Interviewer: The target is a peptidase C39 domain-containing protein from Betaproteobacteria.

Target sequence: MATIPSAVNQTQAIQPAFKRVQQAVDHDCAFACIAMIVSKSLDDVMQVAIDKFGHPANGPYYVTEEMINKILAHYGFVSTIYKEVETGLVDIHNVAIVMVDYDPETEIGRHAIFVRDKTNAKQPIEYMIDPAYWITPAQYVRTDFQTLIPAWFIGVTPMNRISAKS

Starting minibinder sequence: MDKRKTRAKFKEKAKRRPLSLFIEAVIRLFRKYLEENGIESKELDEILEEMIELKEEVNGKPDNEKNEKKAFKLVDKFLDVLEKAEQ

Here is the predicted structure of the unmutated complex.
């Protein structure tokens, strides 16, 4: 049995707060992001969108801000409208759906989730969980904010997501 | 709309995203251009429908050179017809 030294000079991996849900196609990244936040499968979230909120059953149709807000509310979460990232990561809520790879000319982007983990208030950790099926499977926890730049966000407030008070 | 300049811009956009999202971006730009310039053309609309069909065909699939070439052939076709419509 191998023993791991307690004083290691190794980079520690971030332990993500949400279990990653991978998007199945190019246009369902928002559903995957919701699924991560609400702890449901992609299929469960898509079925709620179709059955309760009129999302087209056959694609490819992009997920609107209104659809995101409605599904999150269905699962007991409060969410904002899209807000532009103006100053930097400080603008973004501790849990948010962010628009990345955003092209201002076309207004097309894709979605990931942003997390600011304040478990250690002296050393908050900021990262994204990327649902994209086309990225390297081992690298879906992203901290490369200079490459994968959040342009817009929908802040999410999980009223009962964390059962323990800090 | 300058064909060479537009094509070069679209080549850069294609590098950063899946082909289906690139095609969606192109469709939005072309529709916006037609609306802003008051251009109505059944032929241009039919090319946009071909782009929609290709977008749906490649959605969720790894990009490949064959499908990228199809996408740019449709871009070229649209730009050629647009140039004639603007004369």

All structures and binding effects here are computed by a model rather than measured.

Is the effect of the binder substitution L29T on affinity positive, negative, or null?

Designer: Negative, by prediction. L29, on the binder's second helix, rests against target E105 and T106. The shorter, more polar threonine only grazes T106, though the thinner contact may not be the whole explanation. The starting design remains the baseline.

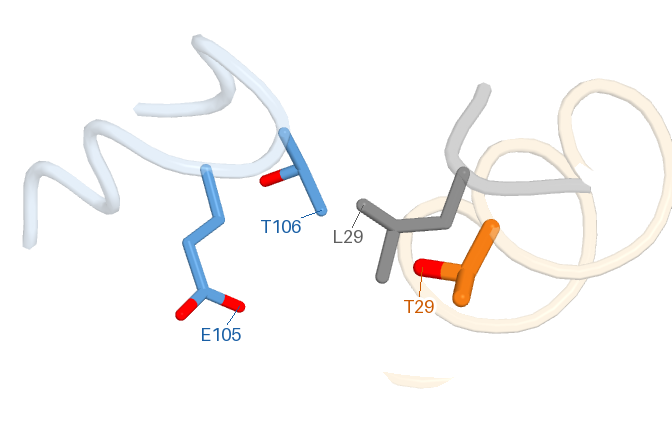
Binder substitution L29T beside target E105 and T106, with the old side chain in gray, the new one in orange and target residues in blue. These views use one predicted model apiece and draw its polar contacts as dashes; the discussion ignores those that don't recur across predictions.

Interviewer: Tell me what E24L does to affinity for the target.

Designer: It lowers predicted affinity sharply. Binder E24, also on the second helix, lies against target I108. Leucine might seem a natural partner for isoleucine, but the mutant cannot be placed on the target with confidence. Glutamate may supply something beyond nonpolar contact, and it stays.

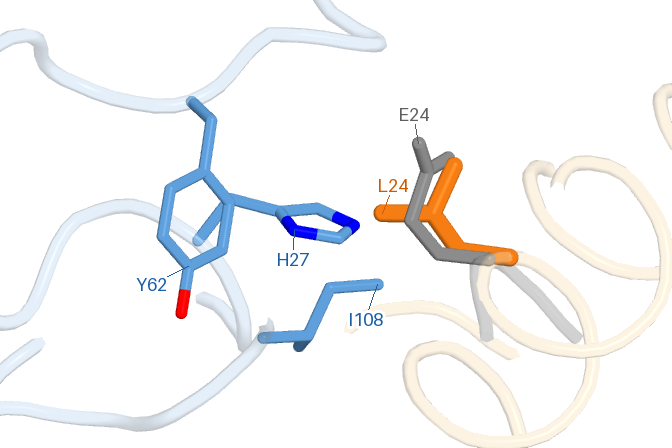
Binder substitution E24L with target H27, Y62 and I108.

Interviewer: Judge the L29Y mutant: does binding to the target drop?

Designer: Yes, predicted binding drops. Tyrosine keeps leucine's contact with target E105 but loses the one with T106. The large, flat ring may fit poorly against this target loop, so the baseline is unchanged.

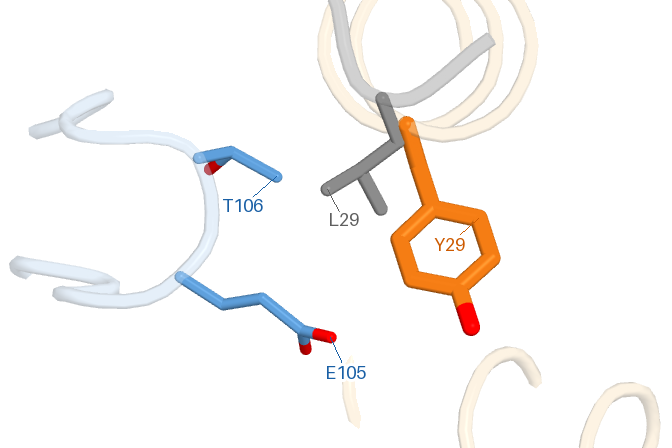
Binder substitution L29Y with target E105 and T106.

Interviewer: How would you characterise the impact of E24M on the bound state?

Designer: The modelled bound state is strongly destabilised. Methionine is unbranched and flexible, and could in principle reach target I108 as glutamate does, yet no reliable binding arrangement emerges. Similar reach is apparently not enough, and the baseline keeps E24.

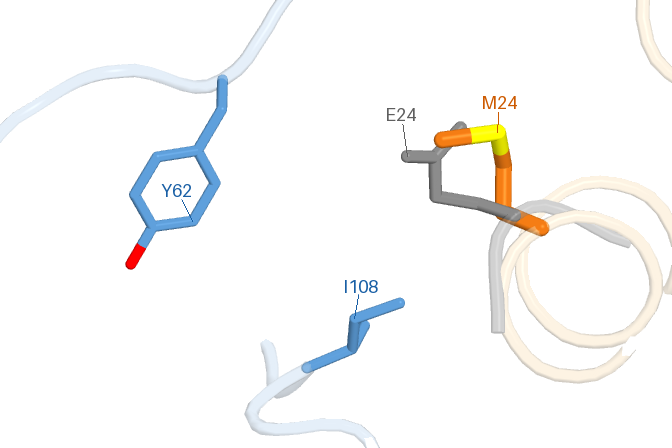
Binder substitution E24M with target Y62 and I108.

Interviewer: Verdict on E24Y?

Designer: Highly detrimental in the prediction, so it is dropped. The complex is too uncertain to say whether the ring meets target I108. Leucine, methionine and tyrosine differ in shape but all remove the negative charge. I infer that the carboxylate matters, although glutamate's contact with I108 does not explain why.

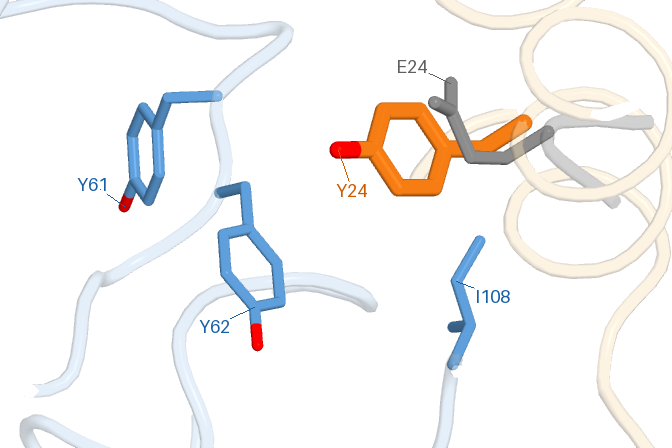
Binder substitution E24Y with target Y61, Y62 and I108.

Interviewer: Is P18F tolerated without loss of affinity?

Designer: No, much of the predicted affinity is lost. P18 sits in the loop between the binder's first two helices, nestled against target D26 and W134. With phenylalanine, the binder's placement becomes doubtful. Proline is compact and restricts the backbone, so it may hold this loop in a suitable shape. It stays.

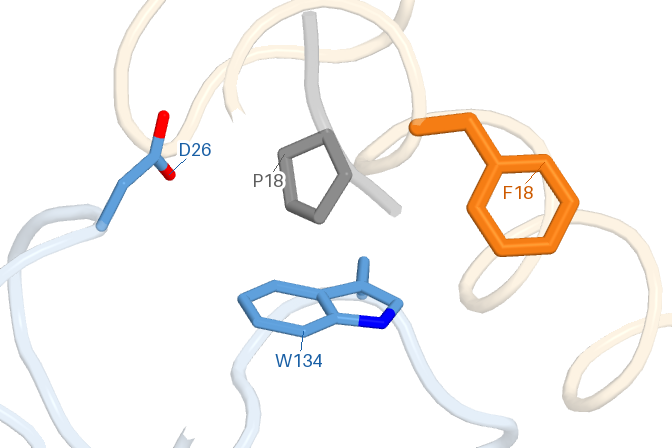
Binder substitution P18F, laid onto the earlier design's pose, with target D26 and W134.

Interviewer: Is the effect of N59S on affinity positive, negative, or null?

Designer: Strongly negative, as computed. N59, in the loop after the binder's third helix, touches target V25 and D26 and hydrogen bonds to the D26 backbone. The mutant has no dependable bound structure. Serine can form hydrogen bonds too, but is probably too short to replace the amide. The baseline keeps N59.

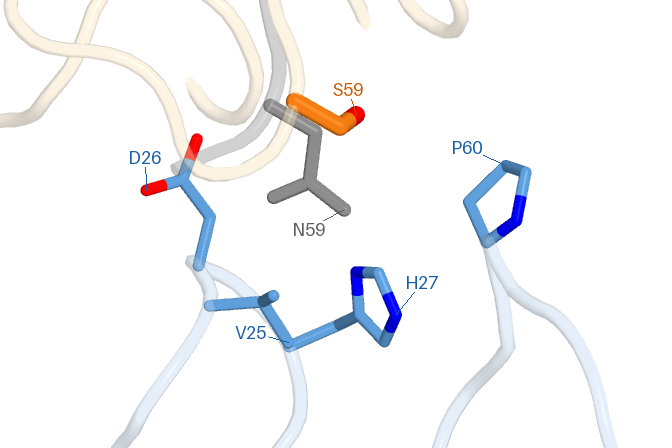
Binder substitution N59S with target V25, D26, H27 and P60.

Interviewer: Tell me what A25N does to affinity.

Designer: It is expected to lower it greatly. Binder A25, on the second helix, sets its methyl group against target T106. Asparagine leaves the docking unresolved, perhaps because its polar amide is costly to bury without hydrogen-bond partners. The mutant is set aside.

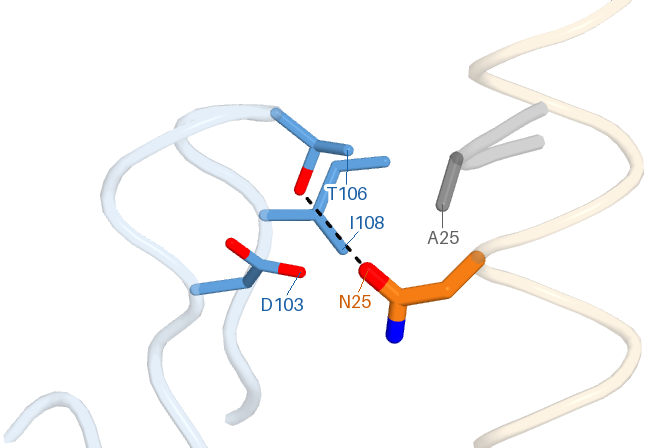
Binder substitution A25N with target D103, T106 and I108.

Interviewer: Judge the K13R mutant: does binding drop?

Designer: Yes, it drops in the prediction. K13, on the binder's first helix, forms salt bridges with target D103 and E105. Arginine keeps the charge, but gives no trustworthy picture of the complex. Its broader, planar tip may suit this acidic pair less well, and lysine stays.

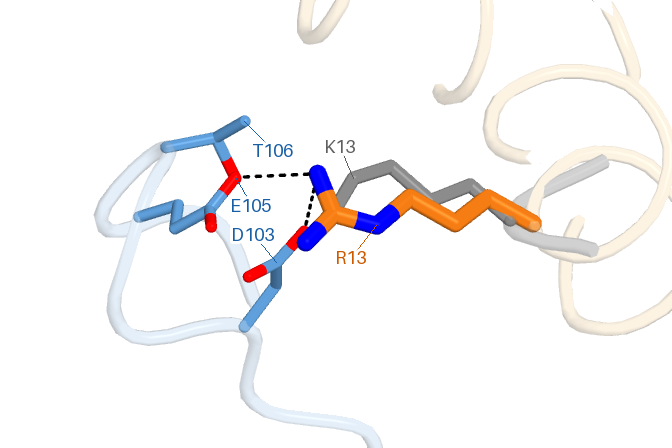
Binder substitution K13R with target D103, E105 and T106.

Interviewer: How would you characterise the impact of A25V on the bound state?

Designer: The modelled bound state is greatly stabilised. Valine keeps alanine's contact with target T106 and also reaches I108. Binder R28 gains a contact with T106, while binder S20 and L21 stop pressing against target D26. A compact, branched hydrophobe plausibly fills space that alanine leaves open, without asparagine's polarity. This mutant becomes the baseline.

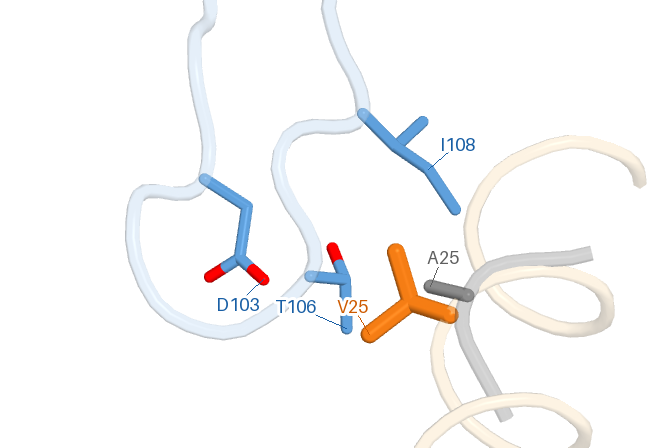
Binder substitution A25V with target D103, T106 and I108.

Interviewer: Verdict on L29T, with A25V in place?

Designer: Beneficial, by prediction. Threonine again gives up leucine's contact with target E105 and only brushes T106. Elsewhere, binder K13 now lies against target D103 and binder S20 settles back against target D26, while binder V25 loses its contact with T106.

The same substitution hurts the starting design, so the local contacts cannot explain both results. Perhaps, with valine a helical turn away, a smaller residue lets the binder seat itself differently. The baseline now carries A25V and L29T.

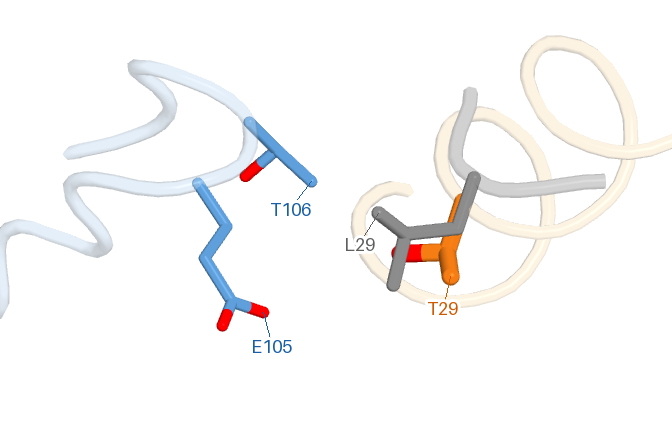
Binder substitution L29T with target E105 and T106.

Interviewer: Is K13Y tolerated without loss of affinity?

Designer: No, computed affinity falls steeply. Lysine lies against target D103 and pairs its charge with both D103 and E105. Neutral, bulky tyrosine cannot form those salt bridges, which may be why the mutant finds no convincing position on the target. K13 is retained.

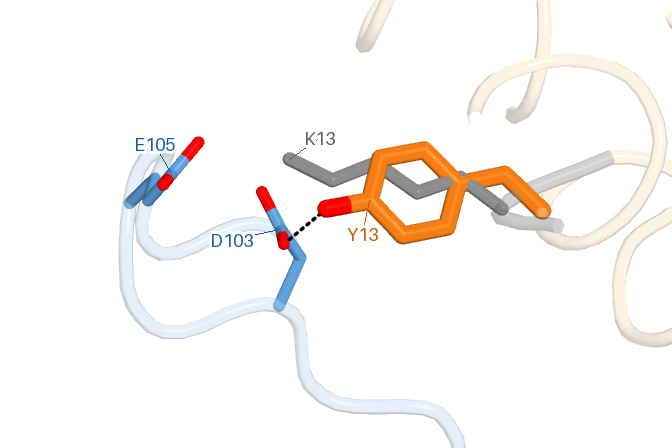
Binder substitution K13Y with target D103 and E105.

Interviewer: Is the effect of K13N on affinity positive, negative, or null?

Designer: Negative in the model. Asparagine hydrogen bonds to target D103, but the salt bridges to D103 and E105 are gone. Taken with arginine and tyrosine, this suggests that the site favors both lysine's charge and its slender shape. The baseline stands.

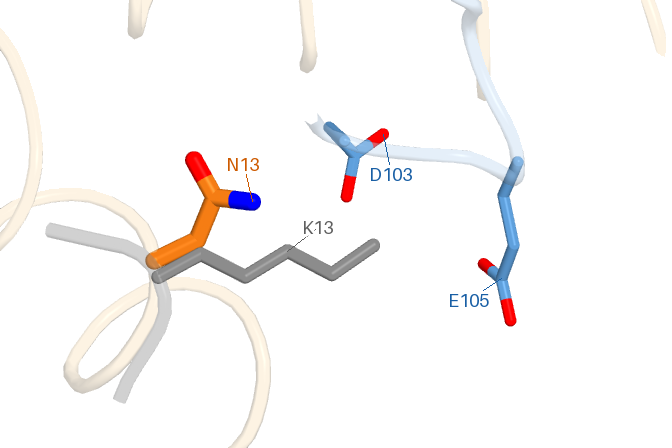
Binder substitution K13N with target D103 and E105.

Interviewer: Tell me what P62L does to affinity for the target.

Designer: It raises predicted affinity. P62, in the loop after the binder's third helix, scarcely reaches target Y133. Leucine rests against both Y133 and W134, and its longer hydrophobic side chain probably helps by covering that aromatic surface. Freeing the backbone from proline could also contribute. P62L joins the baseline.

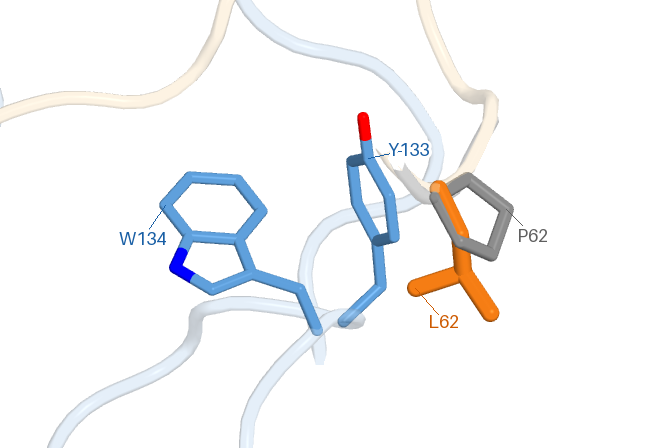
Binder substitution P62L with target Y133 and W134.

Interviewer: Judge the E53I mutant: does binding drop?

Designer: No, predicted binding holds about steady. Position 53 is on the binder's third helix, and neither glutamate nor isoleucine makes a lasting contact with the target, which probably explains the indifference. The substitution is not carried forward.

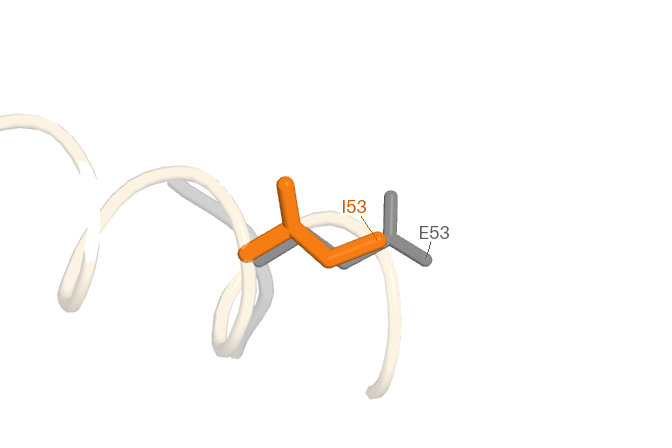
Binder substitution E53I, with no target residue close enough to be drawn.

Interviewer: Which design comes out best overall?

Designer: The one carrying A25V, L29T and P62L. It is predicted to bind far better than the start, and its interface is modelled with confidence.

Final sequence: MDKRKTRAKFKEKAKRRPLSLFIEVVIRTFRKYLEENGIESKELDEILEEMIELKEEVNGKLDNEKNEKKAFKLVDKFLDVLEKAEQ

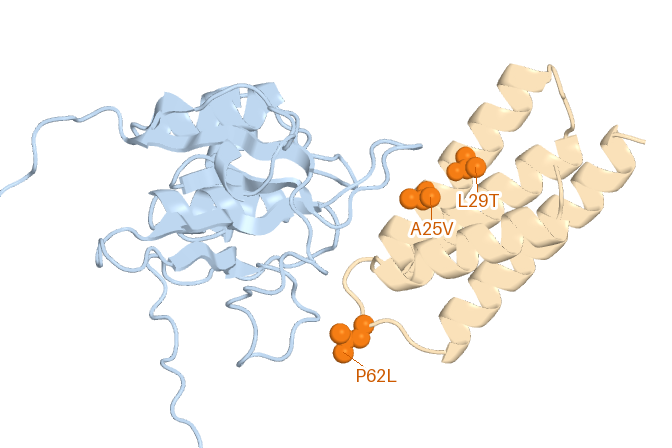
The whole final complex, with the target in pale blue, the binder in pale orange and the side chains that differ from the start as orange spheres.

Interviewer: What does this target want from a binder?

Designer: Along the target loop from D103 to I108, the predictions favor positive charge beside compact nonpolar contact. Lysine at binder position 13 bridges target D103 and E105, with binder K9 also pairing with E105. Valine at 25 meets target D103 and I108 in the final design, flanked by binder E24 and R28. Threonine at 29 is favored only with that valine present.

Around target D26, H27, Y133 and W134, they favor proline at binder position 18, asparagine at 59 for hydrogen bonds to the D26 backbone and H27, and a hydrophobic leucine at 62 against the two aromatic residues.

They argue against trading binder E24 for an uncharged, hydrophobic side chain, or replacing K13, even with arginine. They also disfavor an aromatic ring at 18 or 29, a polar amide at 25, and shortening N59 to serine.